Mutations in a minibinder designed against an Lrp/AsnC family regulator

The target was an Lrp/AsnC family transcriptional regulator from Bacteroidota (regulator for asnA, asnC and gidA).

Target sequence: MYDLYLKKSRNNKTMEETQLDDLDYKIIKHLQSDGRMSFTEIAEDLDVAVSTIRNRYNRIIDEKILRIIGRAEPQKLGLNSYVRVMLAVKPAKKINSVIDTIKDYPEISFLAITSGKFNIELNLMCKNNNALLKRIDAINNTEGVEELQITMYLDVLKWGQ

Starting minibinder, 82 residues: SDDDFEFPFPLDEDMSEEEMQEVIEAAEEVFGPEAVAEFFEEGRERYELPEVVKFLAKVLNLAFALEKRGMPNTTVVLELAQ

The predicted pose of the binder on its target:
Amino acid sequence: MYDLYLKKSRNNKTMEETQLDDLDYKIIKHLQSDGRMSFTEIAEDLDVAVSTIRNRYNRIIDEKILRIIGRAEPQKLGLNSYVRVMLAVKPAKKINSVIDTIKDYPEISFLAITSGKFNIELNLMCKNNNALLKRIDAINNTEGVEELQITMYLDVLKWGQ
Amino acid sequence: SDDDFEFPFPLDEDMSEEEMQEVIEAAEEVFGPEAVAEFFEEGRERYELPEVVKFLAKVLNLAFALEKRGMPNTTVVLELAQ
Repeated sequence: MYDLYLKKSRNNKTMEETQLDDLDYKIIKHLQSDGRMSFTEIAEDLDVAVSTIRNRYNRIIDEKILRIIGRAEPQKLGLNSYVRVMLAVKPAKKINSVIDTIKDYPEISFLAITSGKFNIELNLMCKNNNALLKRIDAINNTEGVEELQITMYLDVLKWGQ
Repeated sequence: SDDDFEFPFPLDEDMSEEEMQEVIEAAEEVFGPEAVAEFFEEGRERYELPEVVKFLAKVLNLAFALEKRGMPNTTVVLELAQ
């Protein structure tokens, strides 16, 4: 069991280290505040050439350090069934196959591997309870999924950013 | 293929007082009166009674649907997370 973990950790350690300097962090901070801020505005504010901002931005995006997204409020779009699902997957070696089966479901807004008996956490955001039930049934029938715990989000007070 | 499961508590209109009482009684049967009382105590800190009952009906509708589908390994949690 530990040998399998060590093997996966070794493979992950061959990934290249990303290096960010002070200017990169300042660019990221500006775009976290306003994802539509122009290169000209950032360049003026930071007193740097526009071409420098553009080149740094392109690298930051290409290396997946920053994603620029629009985040809508799901209930205002008619997505009225929003839940957290905790999965107990056994044996632990089945975690990756469960993830591979479910990761592309369009209703999943968050998906993570966690420590504990419940070792996968996800959020489902569905139009209605019938759509939610279909997806829960599909997850429950995935080999390795032993138990599900569902918590309904009654009101979302802040969306992540 | 049960795409059109009919939920016992429709949520598209305001509930009458009688309908709200029916939701509360059903929830007490499914979750127990202590859990329902805690749910109301916490919910009433932010929401008026009809809104809290509507939240409870949402949870209850899901619990009934999962029971009908025969999913005994699935738990719908009424308690707020610690």

All structures and effects on binding were computed rather than measured, with each outcome reflecting how a predicted interface scored.

Variant 1. D3E lengthened a binder loop residue that only grazed target Asn130. The variant scored level with the starting sequence, which remained the working design. Glu3 was equally peripheral, and a new salt bridge from binder Arg69 to target Asp137 brought no evident benefit.

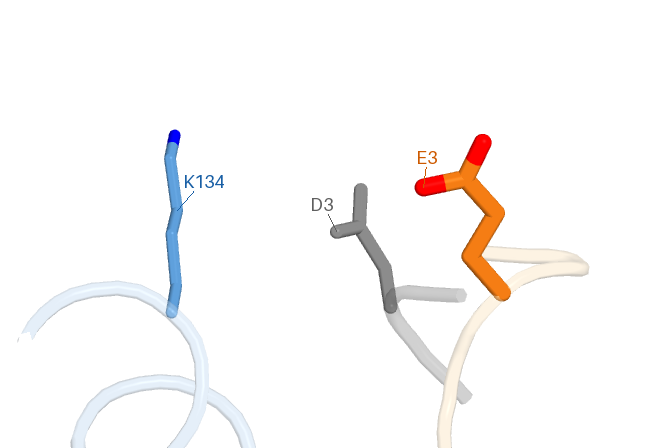
D3E, with the old side chain in gray, the new one in orange and target Lys134 in blue. Throughout, dashed lines are the polar contacts of just the one model drawn; the description keeps to bonds found in a majority of the models.

Variant 2. Y47F removed the hydroxyl from binder loop residue Tyr47, which lay against target Asp155 and hydrogen-bonded to it. The mutation was predicted to be harmless but was not kept. Phe47 contacted target Leu154 and Asp155 without the hydrogen bond, so added packing may have offset that loss.

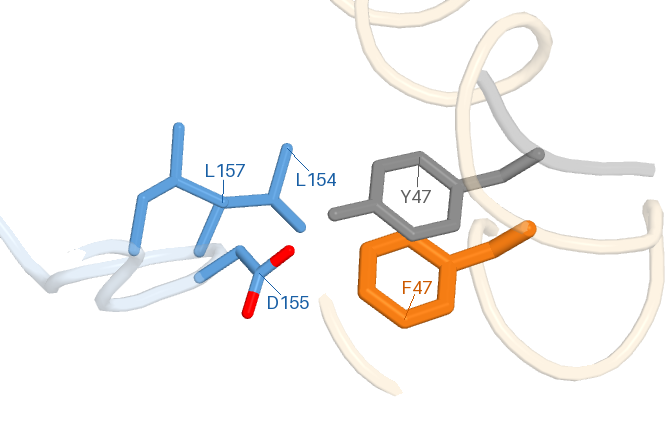
Y47F with target Leu154, Asp155 and Leu157.

Variant 3. Y47H replaced the same tyrosine, the partner of target Asp155, with a smaller polar ring. This variant scored above the working design and replaced it. His47 both packed against target Leu154 and Asp155 and hydrogen-bonded to Asp155, a combination that neither tyrosine nor phenylalanine achieved and that probably explained the gain. Binder Lys58 also gained hydrogen bonds, but these had appeared with Y47F too.

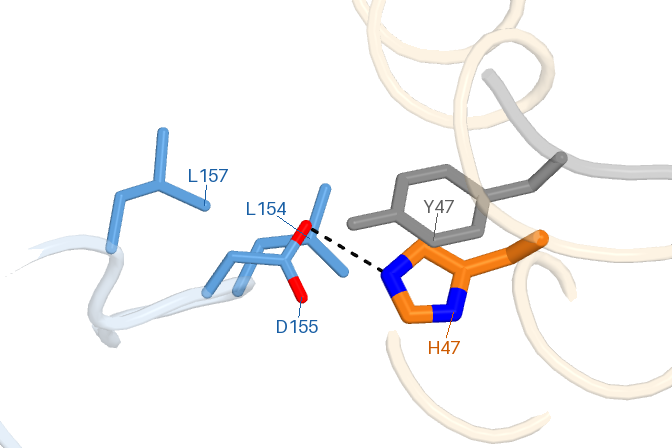
Y47H with target Leu154, Asp155 and Leu157.

Variant 4. T74A shortened a binder strand residue that rested on target Leu148 and Ile150. It was predicted to be helpful and was carried forward. Ala74 touched only Leu148, so added contact was not the explanation. A smaller side chain may have let the binder strand pair more comfortably with the target strand.

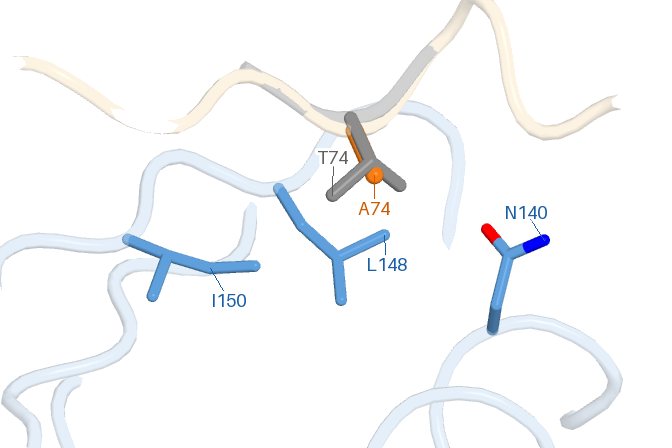
T74A with target Asn140, Leu148 and Ile150.

Variant 5. F39Q/A65G changed Phe39 in the binder's second helix, which touched target Leu154, and Ala65 in its third, which touched target Leu133. The pair scored above the working design, and both mutations were retained. Each new residue barely reached its former partner, while binder Phe7 and Leu62 gained contact with target Leu133, and Leu62 exchanged target Ile136 for Met152. Repacking may have helped, but neither mutation could be credited alone.

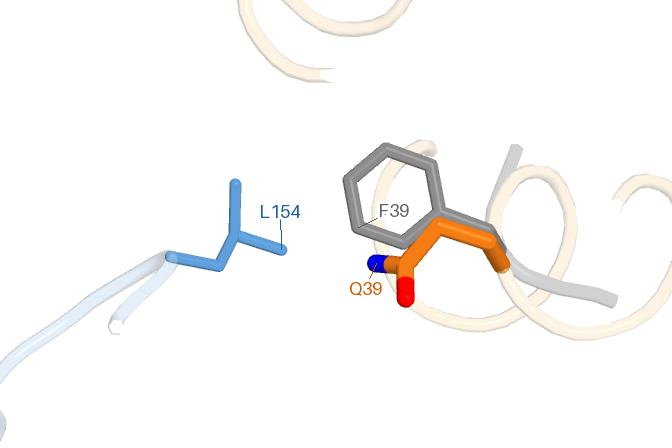
F39Q with target Leu154.

Variant 6. A74M put a long side chain where binder Ala74 met target Leu148. The variant scored far below the working design and was discarded. Met74 reached target Asn140 as well as Leu148, but binder Leu66 and Val77 lost their contacts with target Ile150 and Thr151, respectively. Together with T74A, this suggested little room beside the paired strands.

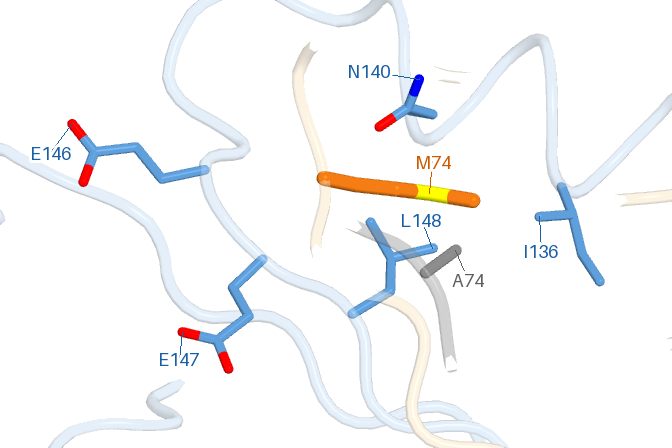
A74M with target Ile136, Asn140, Glu146, Glu147 and Leu148, the old binder overlaid on the new pose.

Variant 7. D3L removed the charge of binder Asp3, which by then formed a salt bridge with target Lys134. It was predicted to be harmless and was not adopted. Leu3 made no stable contact, and the backbone hydrogen bond from binder Phe5 to target Asn130 disappeared, suggesting that both polar interactions were dispensable.

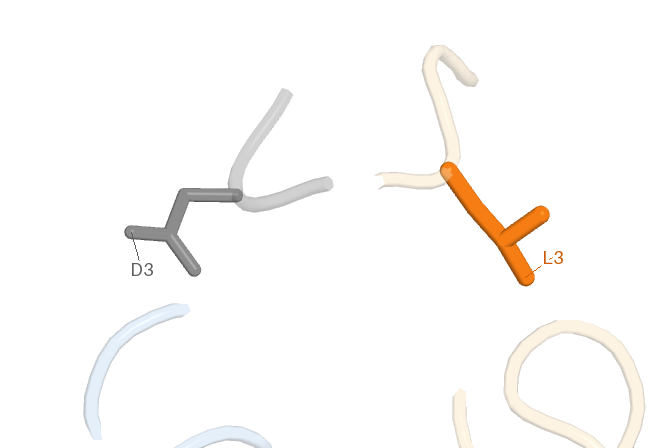
D3L, with the old binder overlaid on the new pose and no target residue near enough to draw.

Variant 8. M71F introduced an aromatic ring at binder loop residue Met71, which lay against Ile136, Asp137 and Asn140 of a target helix. Predicted to be harmful, it was dropped. Phe71 kept the first two contacts but lost Asn140, and binder Val77 parted from target Thr151. A rigid ring probably followed this surface less well than flexible methionine.

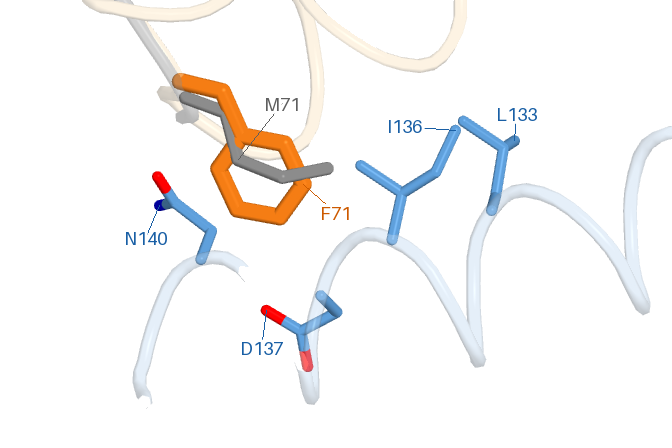
M71F with target Leu133, Ile136, Asp137 and Asn140.

Variant 9. D3E was tested again, now with binder Asp3 paired with target Lys134. The score hardly moved, and the working design stood. Glu3 held no steady contact, again implying that the salt bridge contributed little.

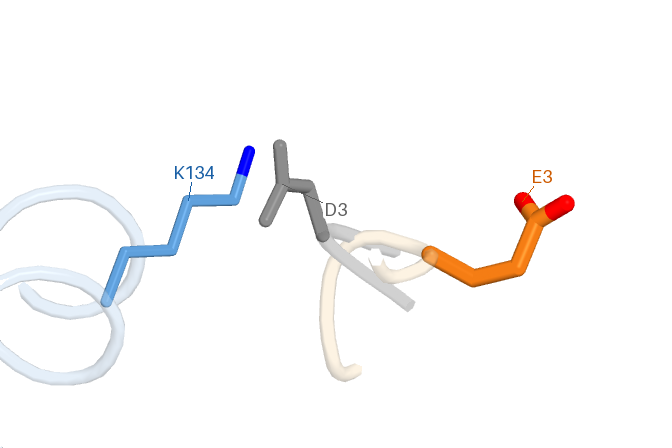
D3E with target Lys134.

Variant 10. R69K altered a residue in the binder's third helix that formed a salt bridge with target Asp137. The substitution was predicted to be harmless, though arginine was retained. Lys69 preserved the charge but had no lasting target contact, so this bridge also appeared unimportant.

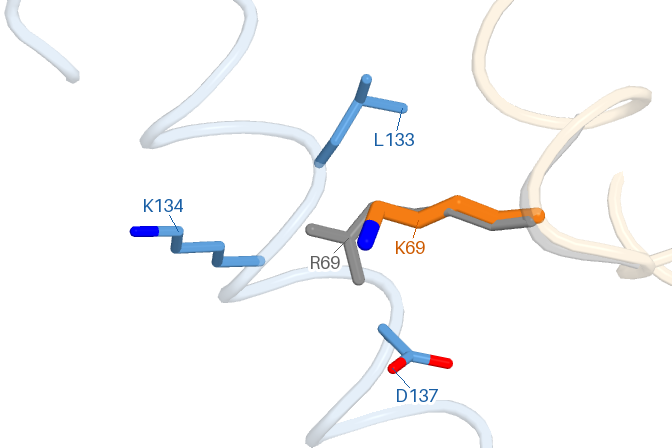
R69K with target Leu133, Lys134 and Asp137.

Variant 11. K58F replaced Lys58 in the binder's third helix, which touched target Met152, hydrogen-bonded to the target Asn80 backbone and bonded through its own backbone to target Asn129. The variant scored below the working design and was rejected. Phe58 packed against target Ser81, Asn129, Leu132 and Met152 but made neither hydrogen bond, a loss that broader packing apparently could not repay.

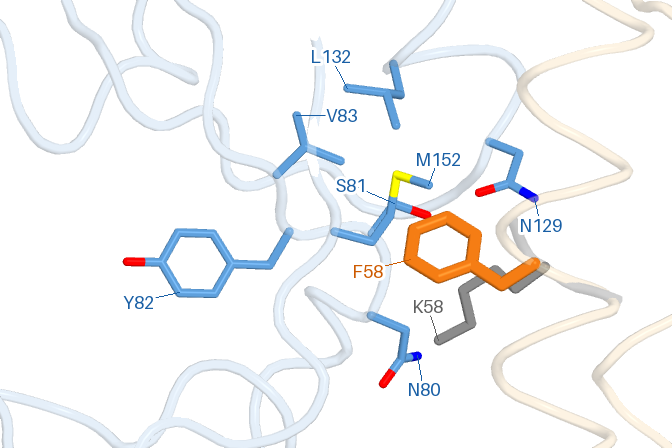
K58F with target Asn80, Ser81, Tyr82, Val83, Asn129, Leu132 and Met152.

Variant 12. R69K/M71E changed binder Arg69, paired with target Asp137, and binder Met71, which covered target Ile136, Asp137 and Asn140. The combination was predicted to be harmful and was set aside. Lys69 touched target Leu133 and Asp137, while Glu71 hydrogen-bonded to Asn140 but left Ile136 and placed a negative charge beside Asp137. Because R69K alone had been neutral, repulsion and lost hydrophobic contact at Glu71 were the likelier causes.

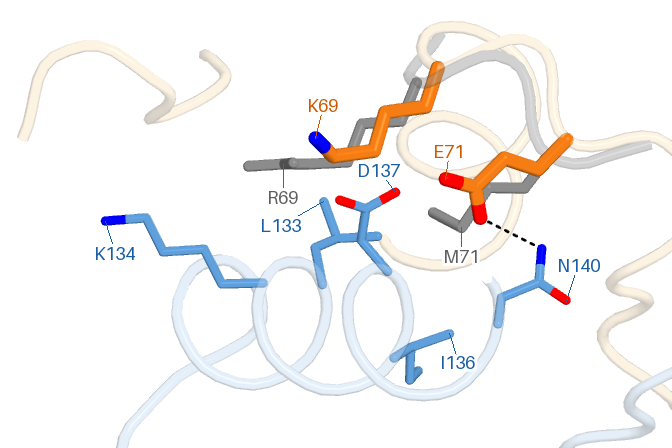
R69K/M71E with target Leu133, Lys134, Ile136, Asp137 and Asn140.

Variant 13. F7V shrank a binder loop residue that leaned on target Asn129, Asn130 and Leu133. It scored on a par with the working design and was not kept. Val7 had no persistent contact, and binder Phe5 lost its backbone bond to Asn130, suggesting that the interface depended little on the Phe7 ring.

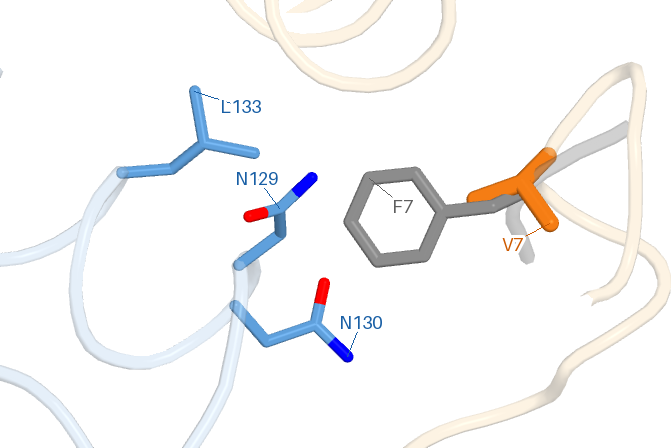
F7V with target Asn129, Asn130 and Leu133.

Variant 14. F55Y/V59S added hydroxyls to the binder's third helix, where Phe55 contacted target Met152, Tyr153 and Leu154, and Val59 contacted Met152. The pair was predicted to be harmless, leaving the working design unchanged. Tyr55 preserved the packing and hydrogen-bonded to the Met152 backbone, whereas Ser59 only brushed Met152. A gain and a loss may have cancelled, but the mutations were not tested separately.

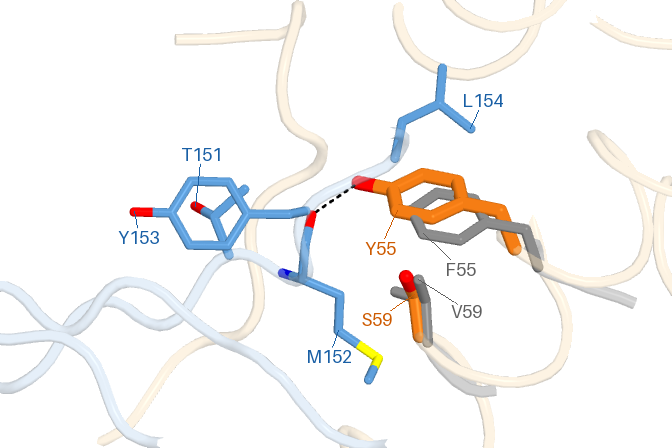
F55Y/V59S with target Thr151, Met152, Tyr153 and Leu154.

Variant 15. F5Q/L66F changed binder loop residue Phe5, which touched target Leu133 and bonded through its backbone to target Asn130, and binder helix residue Leu66, which met target Leu133, Ile136 and Ile150. The variant scored about the same as the working design and was not adopted. Both new residues reproduced these contacts, but binder Leu62 lost target Leu133 and Met152, perhaps displaced by the larger Phe66.

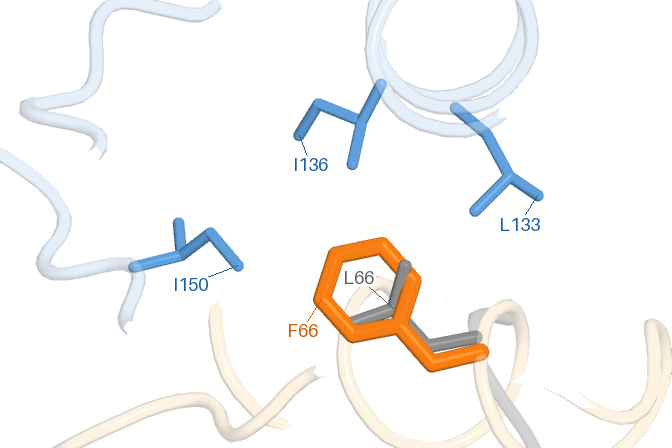
L66F with target Leu133, Ile136 and Ile150.

Variant 16. F5V substituted a small branched side chain for binder Phe5, beside target Asn130 and Leu133. The mutation was predicted to be helpful and entered the working design. Val5 kept the same backbone hydrogen bond and the same packing partner, so the contacts did not explain the improvement.

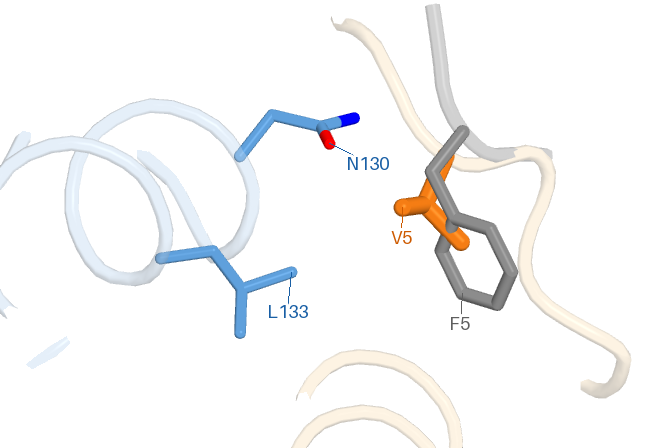
F5V with target Asn130 and Leu133.

Variant 17. R69K was repeated in this background, where binder Arg69 lay against target Leu133 and Asp137 and formed a salt bridge with the latter. It scored level with the working design, and arginine stayed. Lys69 made no stable contact, supporting a minor role for this position.

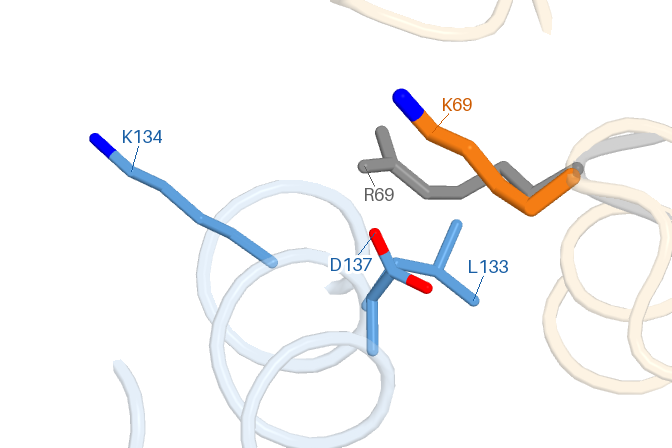
R69K with target Leu133, Lys134 and Asp137.

Variant 18. S16T added a methyl group to a binder loop residue with no consistent target contact. It was predicted to be harmless and was not retained. Thr16 likewise did not engage the target, which probably explained the lack of effect.

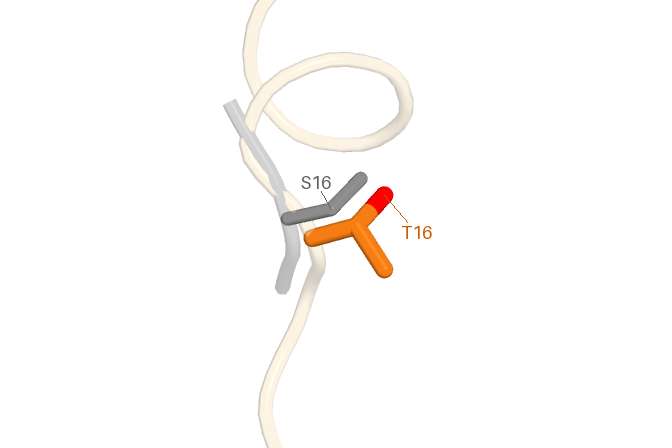
S16T, with no target residue near enough to draw.

The best design overall was variant 16, which carried F5V/F39Q/Y47H/A65G/T74A. It scored far above the starting design, and its interface was predicted with confidence.

Final sequence: SDDDVEFPFPLDEDMSEEEMQEVIEAAEEVFGPEAVAEQFEEGRERHELPEVVKFLAKVLNLAFGLEKRGMPNATVVLELAQ

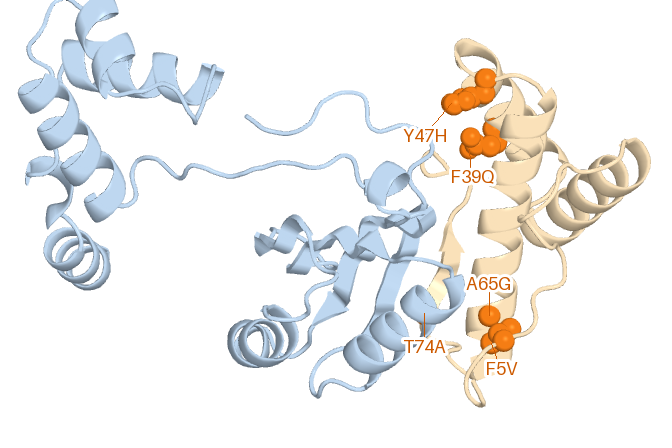
The final complex, with the target in pale blue, the binder in pale orange and side chains that differ from the start as orange spheres.

The predictions favored a binder that paired its backbone at Asn73, Thr75 and Val77 with target Leu148 and Ile150, with a small side chain at binder position 74. Alongside this strand, binder Phe55, Val59, Leu62 and Leu66 covered a hydrophobic target surface that included Leu132, Leu133, Ile150, Met152 and Leu154. Among the binder residues tried, the preferred ones were histidine at 47 for packing and hydrogen bonding at target Asp155, lysine at 58 near target Asn129 and Met152, and flexible, nonpolar methionine at 71 against target Ile136. Binder Val5 was also favored, as were Gln39 and Gly65 as a pair, whereas positions 3, 7, 16 and 69 tolerated the substitutions tested alone. The predictions disfavored phenylalanine at binder position 58 or 71, probably an acidic residue beside target Asp137, and most strongly a bulky side chain at binder position 74.